# Side-chain edits in a minibinder against single-stranded DNA-binding protein 2

A surface built largely from β-strands and loops, with charged side chains lying among hydrophobic ones, poses a mixed chemical problem: a binder must cover nonpolar groups while compensating polar groups for the water they lose. Single-stranded DNA-binding protein 2 presented such a site to a helical minibinder of 91 residues.

Target sequence: MYNKVIMIGRLTAKPEMVKTPTDKSVTRATVAVNRRFKGSNGEREADFINVVMWGRLAETLASYGTKGSLISIDGELRTRKYEKDGQTHYITEVLASSFQLLESRAQRAMRENNVSGDLSDLVLEEEELPF

Starting binder sequence: DNGIKMKYKSKEEGLRILREVAEEIKKVSPDAYKFLMSQIEDAKKAEDPEEGMQMVLLLIFMFAFDLKREGNLKGMEFVLETADEKIEREQ

In silico complex, binder last:
């Protein structure tokens, strides 16, 4: 059996983390992944993918990830359900095994001055992040 | 390290630990308890029960996350402390 996800996108918000007294950490984030083609209205559509991770990865993403951060994710699909008000809800999430933040400081600054959700600036051109 | 490790000597002990956590979670949410118990039974039947148990553990932490988002910080702390205690307890 094989289950692998590889994606590049942008964080929709600051990642959120929970931590236990013995420093077991879990971080949740949502990654916006632009679709290859524009929709019928001429606008580029995105898929919003829930991502979870644990341990050192969780702490690193929570420390360095921000809204709009360009990120690559390797992981696997996991599904779960939950019940609320007598209704069953199904959630598909990516359990990340690794990630990489792909923006340099210069690229982030340019993005923040340019209000665009376009992922055309996906090329990592500079040094790795300090972690 | 991409996971949170449970300390147990056998599959049956691992499942028992997770059931104990779920029983404590029942005090906070009967619905979460019912869901977690179903996931524990699925893990028992899985081709890879250890992976299934790790997924249940992740779901417990995600429930704590949900309590945080609802503003129930005491419930969140209870769940995280309970899971932490039972995962780390010595034999």
């Amino acid at each position: 059996m094989y289950n692998k996800v590889i994606m590049i996108g942008r964080l929709t918000a600051k990642p959120e983390m929970v931590k236990t007294p013995t420093d077991k950490s879990v971080t949740r984030a949502t990654v916006a992944v632009n679709r290859r083609f524009k929709g019928s209205n001429g606008e580029r559509e995105a898929d919003f993918i829930n991502v979870v991770m644990w341990g050192r990865l969780a702490e690193t993403l929570a420390s360095y990830g921000t809204k709009g951060s360009l990120i690559s994710i390797d992981g696997e699909l996991r599904t779960r359900k939950y019940e609320k008000d007598g209704q069953t809800h199904y959630i598909t999430e990516v359990l990340a095994s690794s990630f990489q933040l792909l923006e340099s400081r210069a690229q982030r600054a340019m993005r923040e001055n340019n209000v665009s959700g376009d992922l055309s600036d996906l090329v990592l051109e500079e040094e790795e992040l300090p972690f | 390290d991409n996971g949170i490790k449970m300390k147990y000597k056998s599959k049956e002990e691992g499942l028992r630990i997770l059931r104990e956590v779920a029983e404590e979670i029942k005090k906070v949410s009967p619905d979460a308890y019912k869901f977690l118990m179903s996931q524990i039974e699925d893990a028992k039947k899985a081709e890879d029960p250890e992976e299934g148990m790790q997924m249940v553990l992740l779901l417990i932490f995600m429930f704590a996350f949900d309590l945080k988002r609802e503003g129930n910080l005491k419930g969140m702390e209870f769940v995280l402390e309970t899971a932490d205690e039972k995962i780390e307890r010595e034999q």

All structures were computed, and every binding outcome was judged from those models rather than measured. Each mutant was compared with the template, the best design up to that point. Edits always refer to binder residues.

## 1. Met62Trp

Met62Trp, in helix 3, gave a poorer predicted binder than the starting design. Neither protein could be placed reliably on the target, so no contacts explained the difference. Met62 was retained.

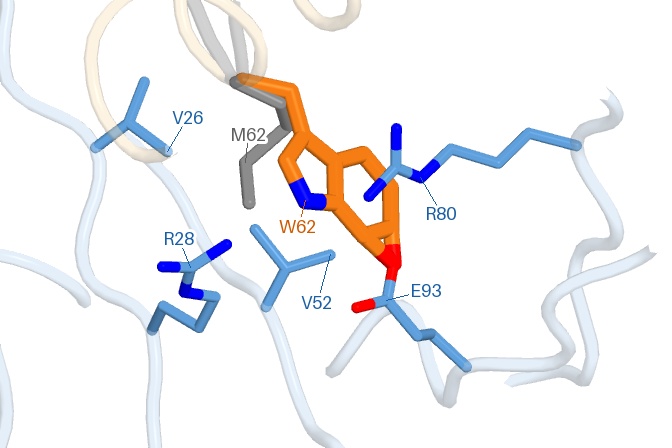
Met62Trp, with the old side chain in gray, the new one in orange, and target Val26, Arg28, Val52, Arg80 and Glu93 in blue. Here and below, any dashes link polar atoms that lie close in one sampled model; the discussion ignores those that don't recur across predictions.

## 2. Phe65Leu

With Phe65Leu, also in helix 3, predicted affinity rose, and the mutant became the template. The binder now adopted a well-defined position, with Leu65 resting against target Glu16, Met17, Val18 and Arg28. Leucine may have fitted this strand surface more easily than a larger, rigid ring, although the earlier model was too uncertain for a direct comparison.

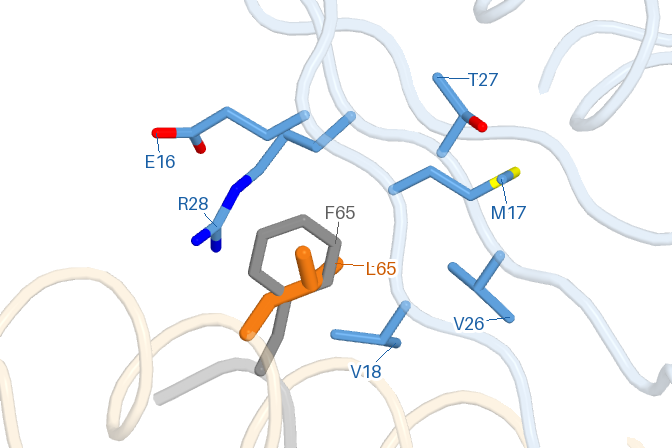
Phe65Leu with target Glu16, Met17, Val18 and Arg28.

## 3. Asp66Leu

Asp66Leu caused a large predicted loss. In the template, this helix 3 aspartate formed a salt bridge with target Arg28, whereas the mutant had no dependable binding mode. Leucine presumably left the arginine without its countercharge, and Asp66 was kept.

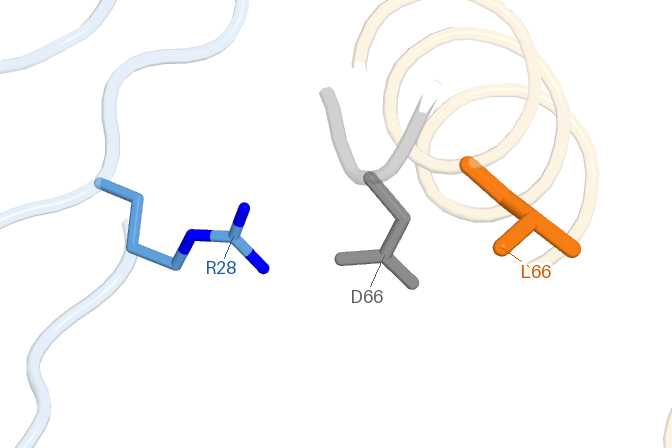
Asp66Leu overlaid on the template's pose, with target Arg28.

## 4. Phe35Ser

Phe35Ser was predicted to improve binding greatly and was carried forward. The phenylalanine, in helix 2, had lain against target Lys81 and Tyr82. Serine kept the Tyr82 contact and hydrogen-bonded to the backbone of target Glu83, a residue that binder Lys34 now also reached. A small polar side chain probably let the helix settle against this strand while satisfying an exposed backbone group.

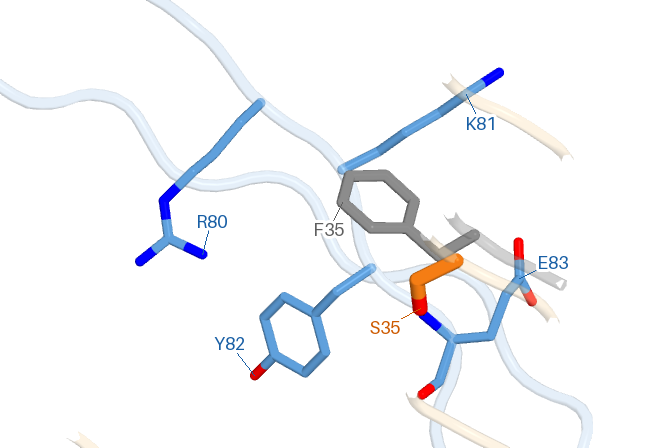
Phe35Ser with target Arg80, Lys81, Tyr82 and Glu83.

## 5. Arg89Phe

Predicted affinity fell sharply with Arg89Phe, and the edit was dropped. Arg89, in helix 4, had made no persistent contact with the target, yet the mutant could not be positioned with confidence. Interface contacts did not explain this; an effect on the binder's own fold was one possibility.

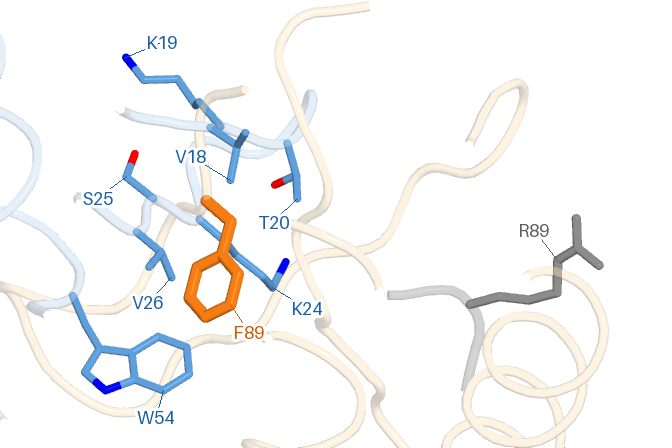
Arg89Phe overlaid on the template's pose, with target Val18, Thr20, Lys24 and Trp54.

## 6. Asp84Ser

Asp84Ser was a poorer predicted binder than the template. From helix 4, Asp84 had hydrogen-bonded to target Thr20 and Thr22, including the Thr22 backbone, touched Pro21 and paired with Lys24. Serine kept only a contact with Thr20, and the salt bridge from binder Glu88 to Lys24 also disappeared. A shorter, neutral side chain apparently could not sustain this network.

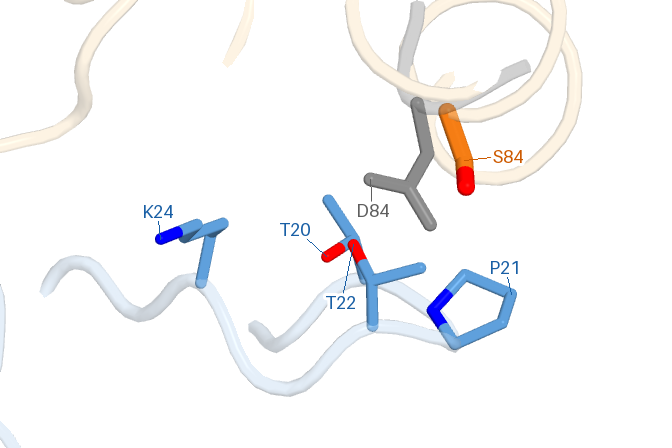
Asp84Ser with target Thr20, Pro21, Thr22 and Lys24.

## 7. Leu58Ile

Leu58Ile was predicted to impair binding and was set aside. Leucine, in helix 3, had covered target Val52 and Trp54; isoleucine kept Trp54 but exchanged Val52 for Leu95. Since the two side chains are hydrophobic isomers, shape was the likely cause, with branching nearer the backbone suiting this patch less well.

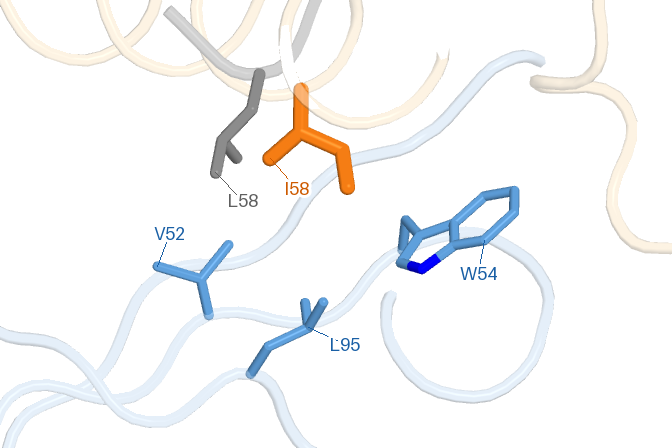
Leu58Ile with target Val52, Trp54 and Leu95.

## 8. Lys34Asn

Lys34Asn left predicted affinity essentially unchanged, and the template stood. Both side chains leaned from helix 2 against target Glu83. The lysine had formed no salt bridge there, which may explain why its charge was dispensable.

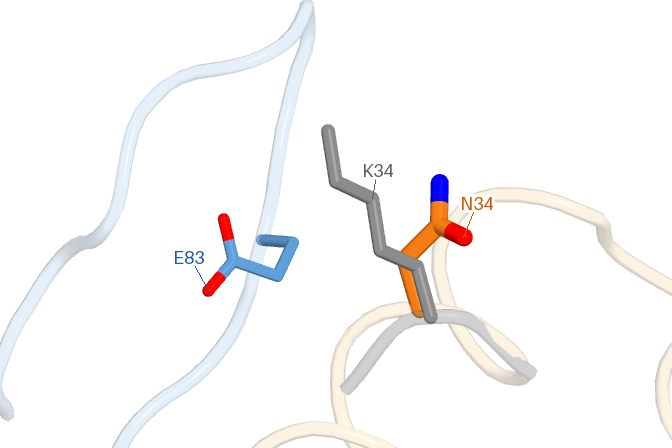
Lys34Asn with target Glu83.

## 9. Asp31Asn

Asp31Asn brought neither a predicted gain nor a loss and was not adopted. Asp31, in helix 2, had contacted target Glu83 and Lys84 and hydrogen-bonded to the backbone of Asp85, close to that residue's own negative charge. Asparagine only grazed these residues. Relief of repulsion may have offset the lost contacts.

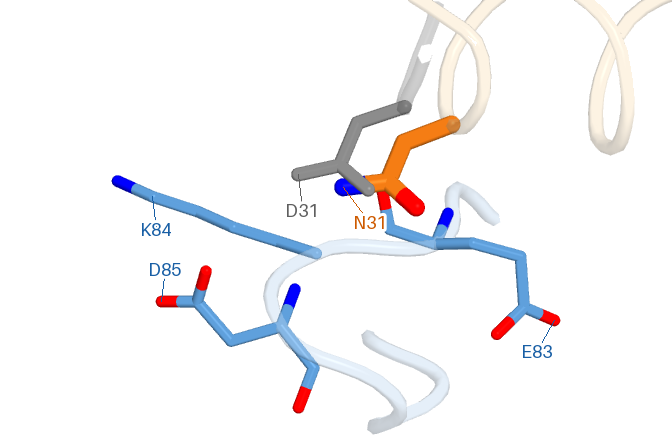
Asp31Asn with target Glu83, Lys84 and Asp85.

## 10. Ile4Phe

The Ile4Phe mutant was predicted to bind about as well as the template, so Ile4 stayed. Either residue at this loop position lay against target Lys24 and Trp54. The aromatic ring found no new partner, suggesting that isoleucine already supplied enough nonpolar surface.

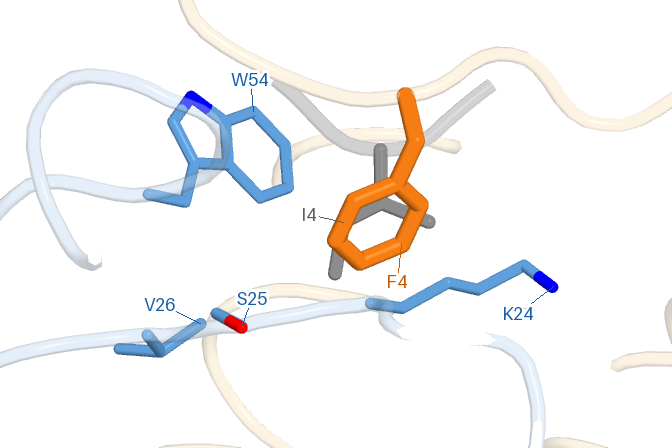
Ile4Phe with target Lys24, Ser25, Val26 and Trp54.

## 11. Glu51Asp

Glu51Asp produced a predicted gain and entered the template. Both acids formed a salt bridge from helix 3 to target Arg78, so the contacts alone did not account for the result. Aspartate, shorter by one methylene, may have made the pair with better geometry or less sacrifice of flexibility.

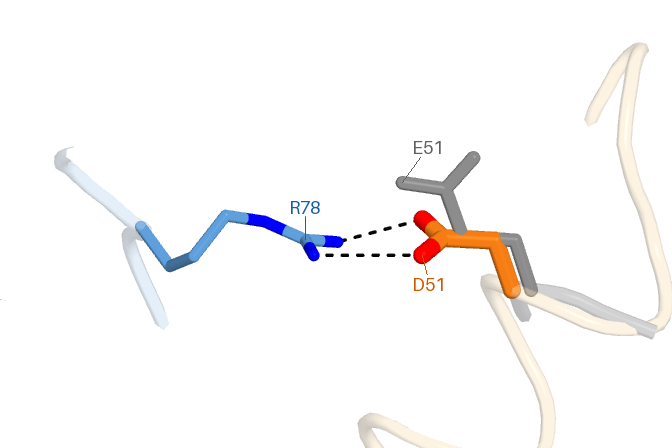
Glu51Asp with target Arg78.

## 12. Arg89Phe

Arg89Phe, repeated on the template carrying Asp51, again gave a much poorer predicted binder. As before, the arginine had no lasting target partner, and the mutant's placement was uncertain. The recurrence was consistent with an indirect role for Arg89, which was retained.

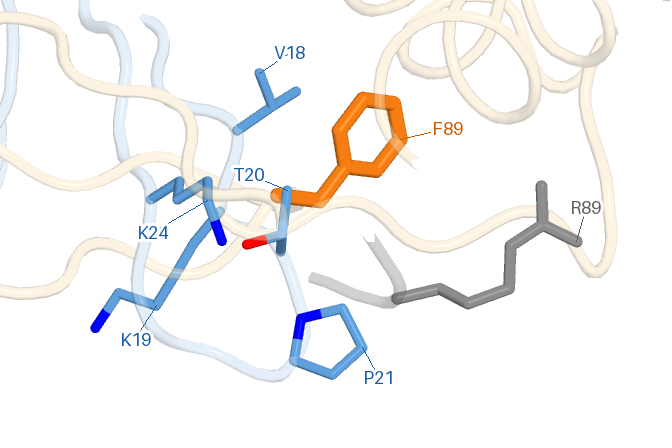
Arg89Phe overlaid on the template's pose, with target Val18, Lys19, Thr20, Pro21 and Lys24.

## 13. Ser35Ile

Ser35Ile lowered predicted affinity, and serine remained. Isoleucine touched target Lys81, Tyr82 and Glu83 but lacked serine's hydrogen bond to the Glu83 backbone. Binder Lys34 and Met62 lost their respective contacts with target Glu83 and Arg80, while binder Asp31 came near the like charge of Glu83. As with phenylalanine, nonpolar bulk seemed a poor substitute for a small hydrogen-bonding group.

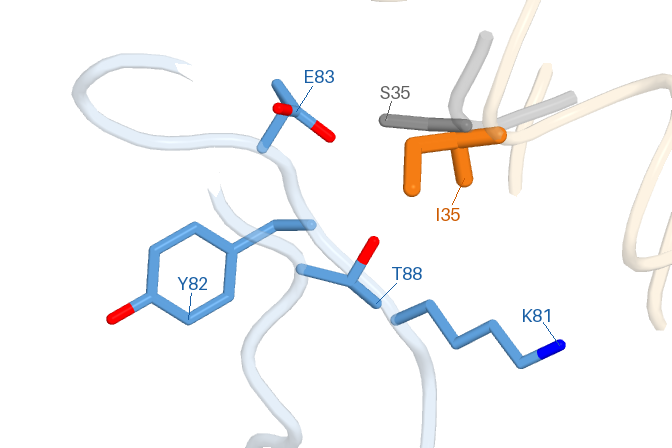
Ser35Ile with target Lys81, Tyr82, Glu83 and Thr88.

## 14. Asp84Phe

Asp84Phe was predicted to impair binding severely and was discarded. The aspartate's hydrogen bonds and salt bridge gave way to simple packing against target Thr20, which binder Leu80 no longer touched. Binder Glu88 traded its salt bridge with target Lys24 for a hydrogen bond to Thr22. Like serine, phenylalanine removed the carboxylate, and its bulk probably added to the disruption.

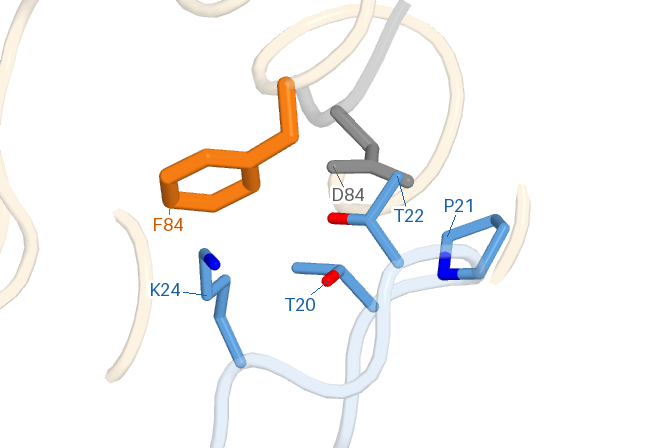
Asp84Phe with target Thr20, Pro21, Thr22 and Lys24.

## 15. Leu80Met

Leu80Met, in helix 4, resulted in a predicted loss, leaving the template unchanged. Methionine preserved leucine's contacts with target Val18 and Thr20 and also reached Lys19, but binder Ala64 parted from Val18. The longer, more flexible chain may have loosened the neighbouring packing.

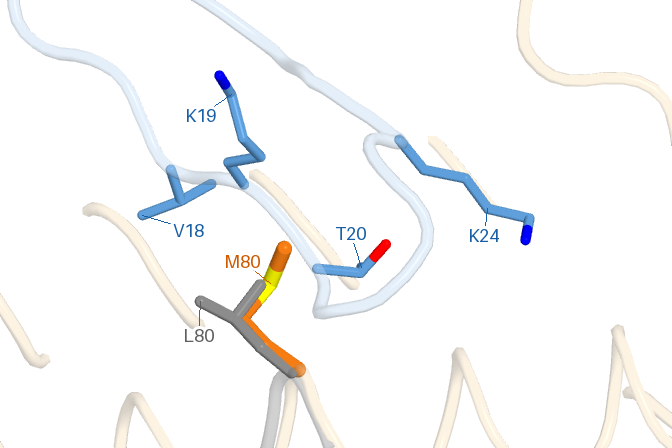
Leu80Met with target Val18, Lys19, Thr20 and Lys24.

## 16. Asp66Trp

With Asp66Trp, predicted affinity fell steeply, so aspartate was kept. The edit removed the acid paired with target Arg28, and no convincing bound arrangement emerged. Aliphatic and aromatic replacements had thus fared alike, pointing to the lost charge as the likely common cause.

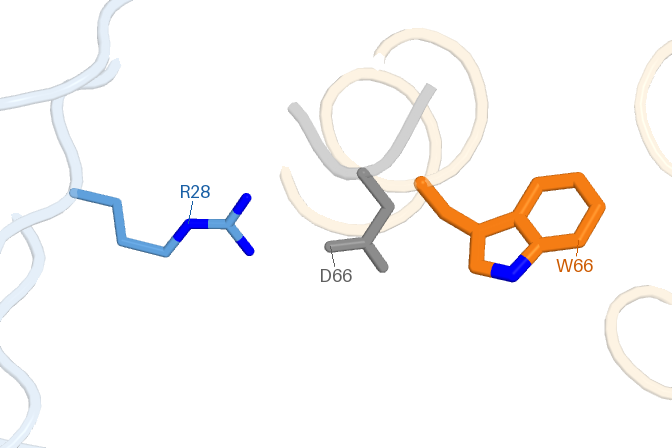
Asp66Trp overlaid on the template's pose, with target Arg28.

## 17. Arg69Lys

Arg69Lys made little difference to predicted binding and was not carried forward. Both bases formed a salt bridge from helix 3 to target Glu16. Lysine avoided arginine's close approach to target Arg28, and binder Asn2 gained a backbone hydrogen bond to target Trp54, without evident net benefit. Either positive side chain appeared adequate.

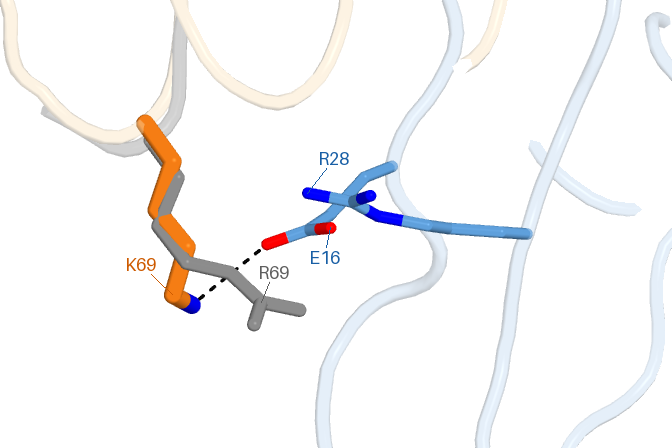
Arg69Lys with target Glu16 and Arg28.

## 18. Glu88Ser

Glu88Ser was roughly neutral for predicted affinity, and the template kept glutamate. Glu88, in helix 4, had touched target Thr22 and formed a salt bridge with Lys24. Serine instead hydrogen-bonded to that lysine, against which binder Ile87 now also packed. These contacts may have compensated for the missing ion pair.

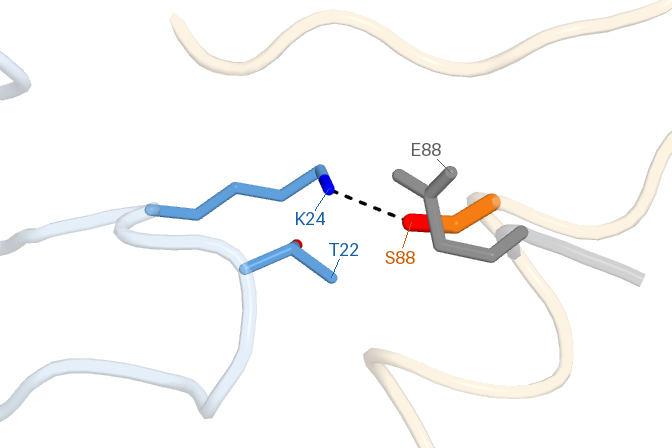
Glu88Ser with target Thr22 and Lys24.

## Final design and interface preferences

The best design, Phe35Ser/Glu51Asp/Phe65Leu, was a far better predicted binder than the start.

Final binder sequence: DNGIKMKYKSKEEGLRILREVAEEIKKVSPDAYKSLMSQIEDAKKAEDPEDGMQMVLLLIFMFALDLKREGNLKGMEFVLETADEKIEREQ

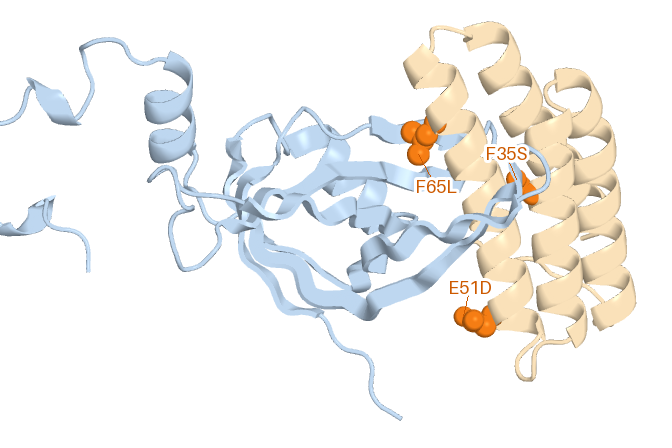
The final complex, with the target in pale blue, the binder in pale orange and side chains differing from the start as orange spheres.

The predictions favored acidic binder residues facing the target's bases: Asp66 at Arg28, Asp51 at Arg78, and Asp84 at Lys24 and the nearby threonines. They also favored leucines on the nonpolar patches, with binder Leu58 on target Val52 and Trp54, and binder Leu65 and Leu80 around target Val18. At binder position 35, the preferred residue was a small serine able to hydrogen-bond to the target backbone.

Binder positions 4, 31, 34, 69 and 88 tolerated the replacement tried at each. The models disfavored removing the carboxylates at 66 and 84, placing nonpolar bulk at 35, reshaping those leucines, enlarging Met62 to tryptophan, and replacing Arg89 with phenylalanine, even though that arginine made no stable contact with the target.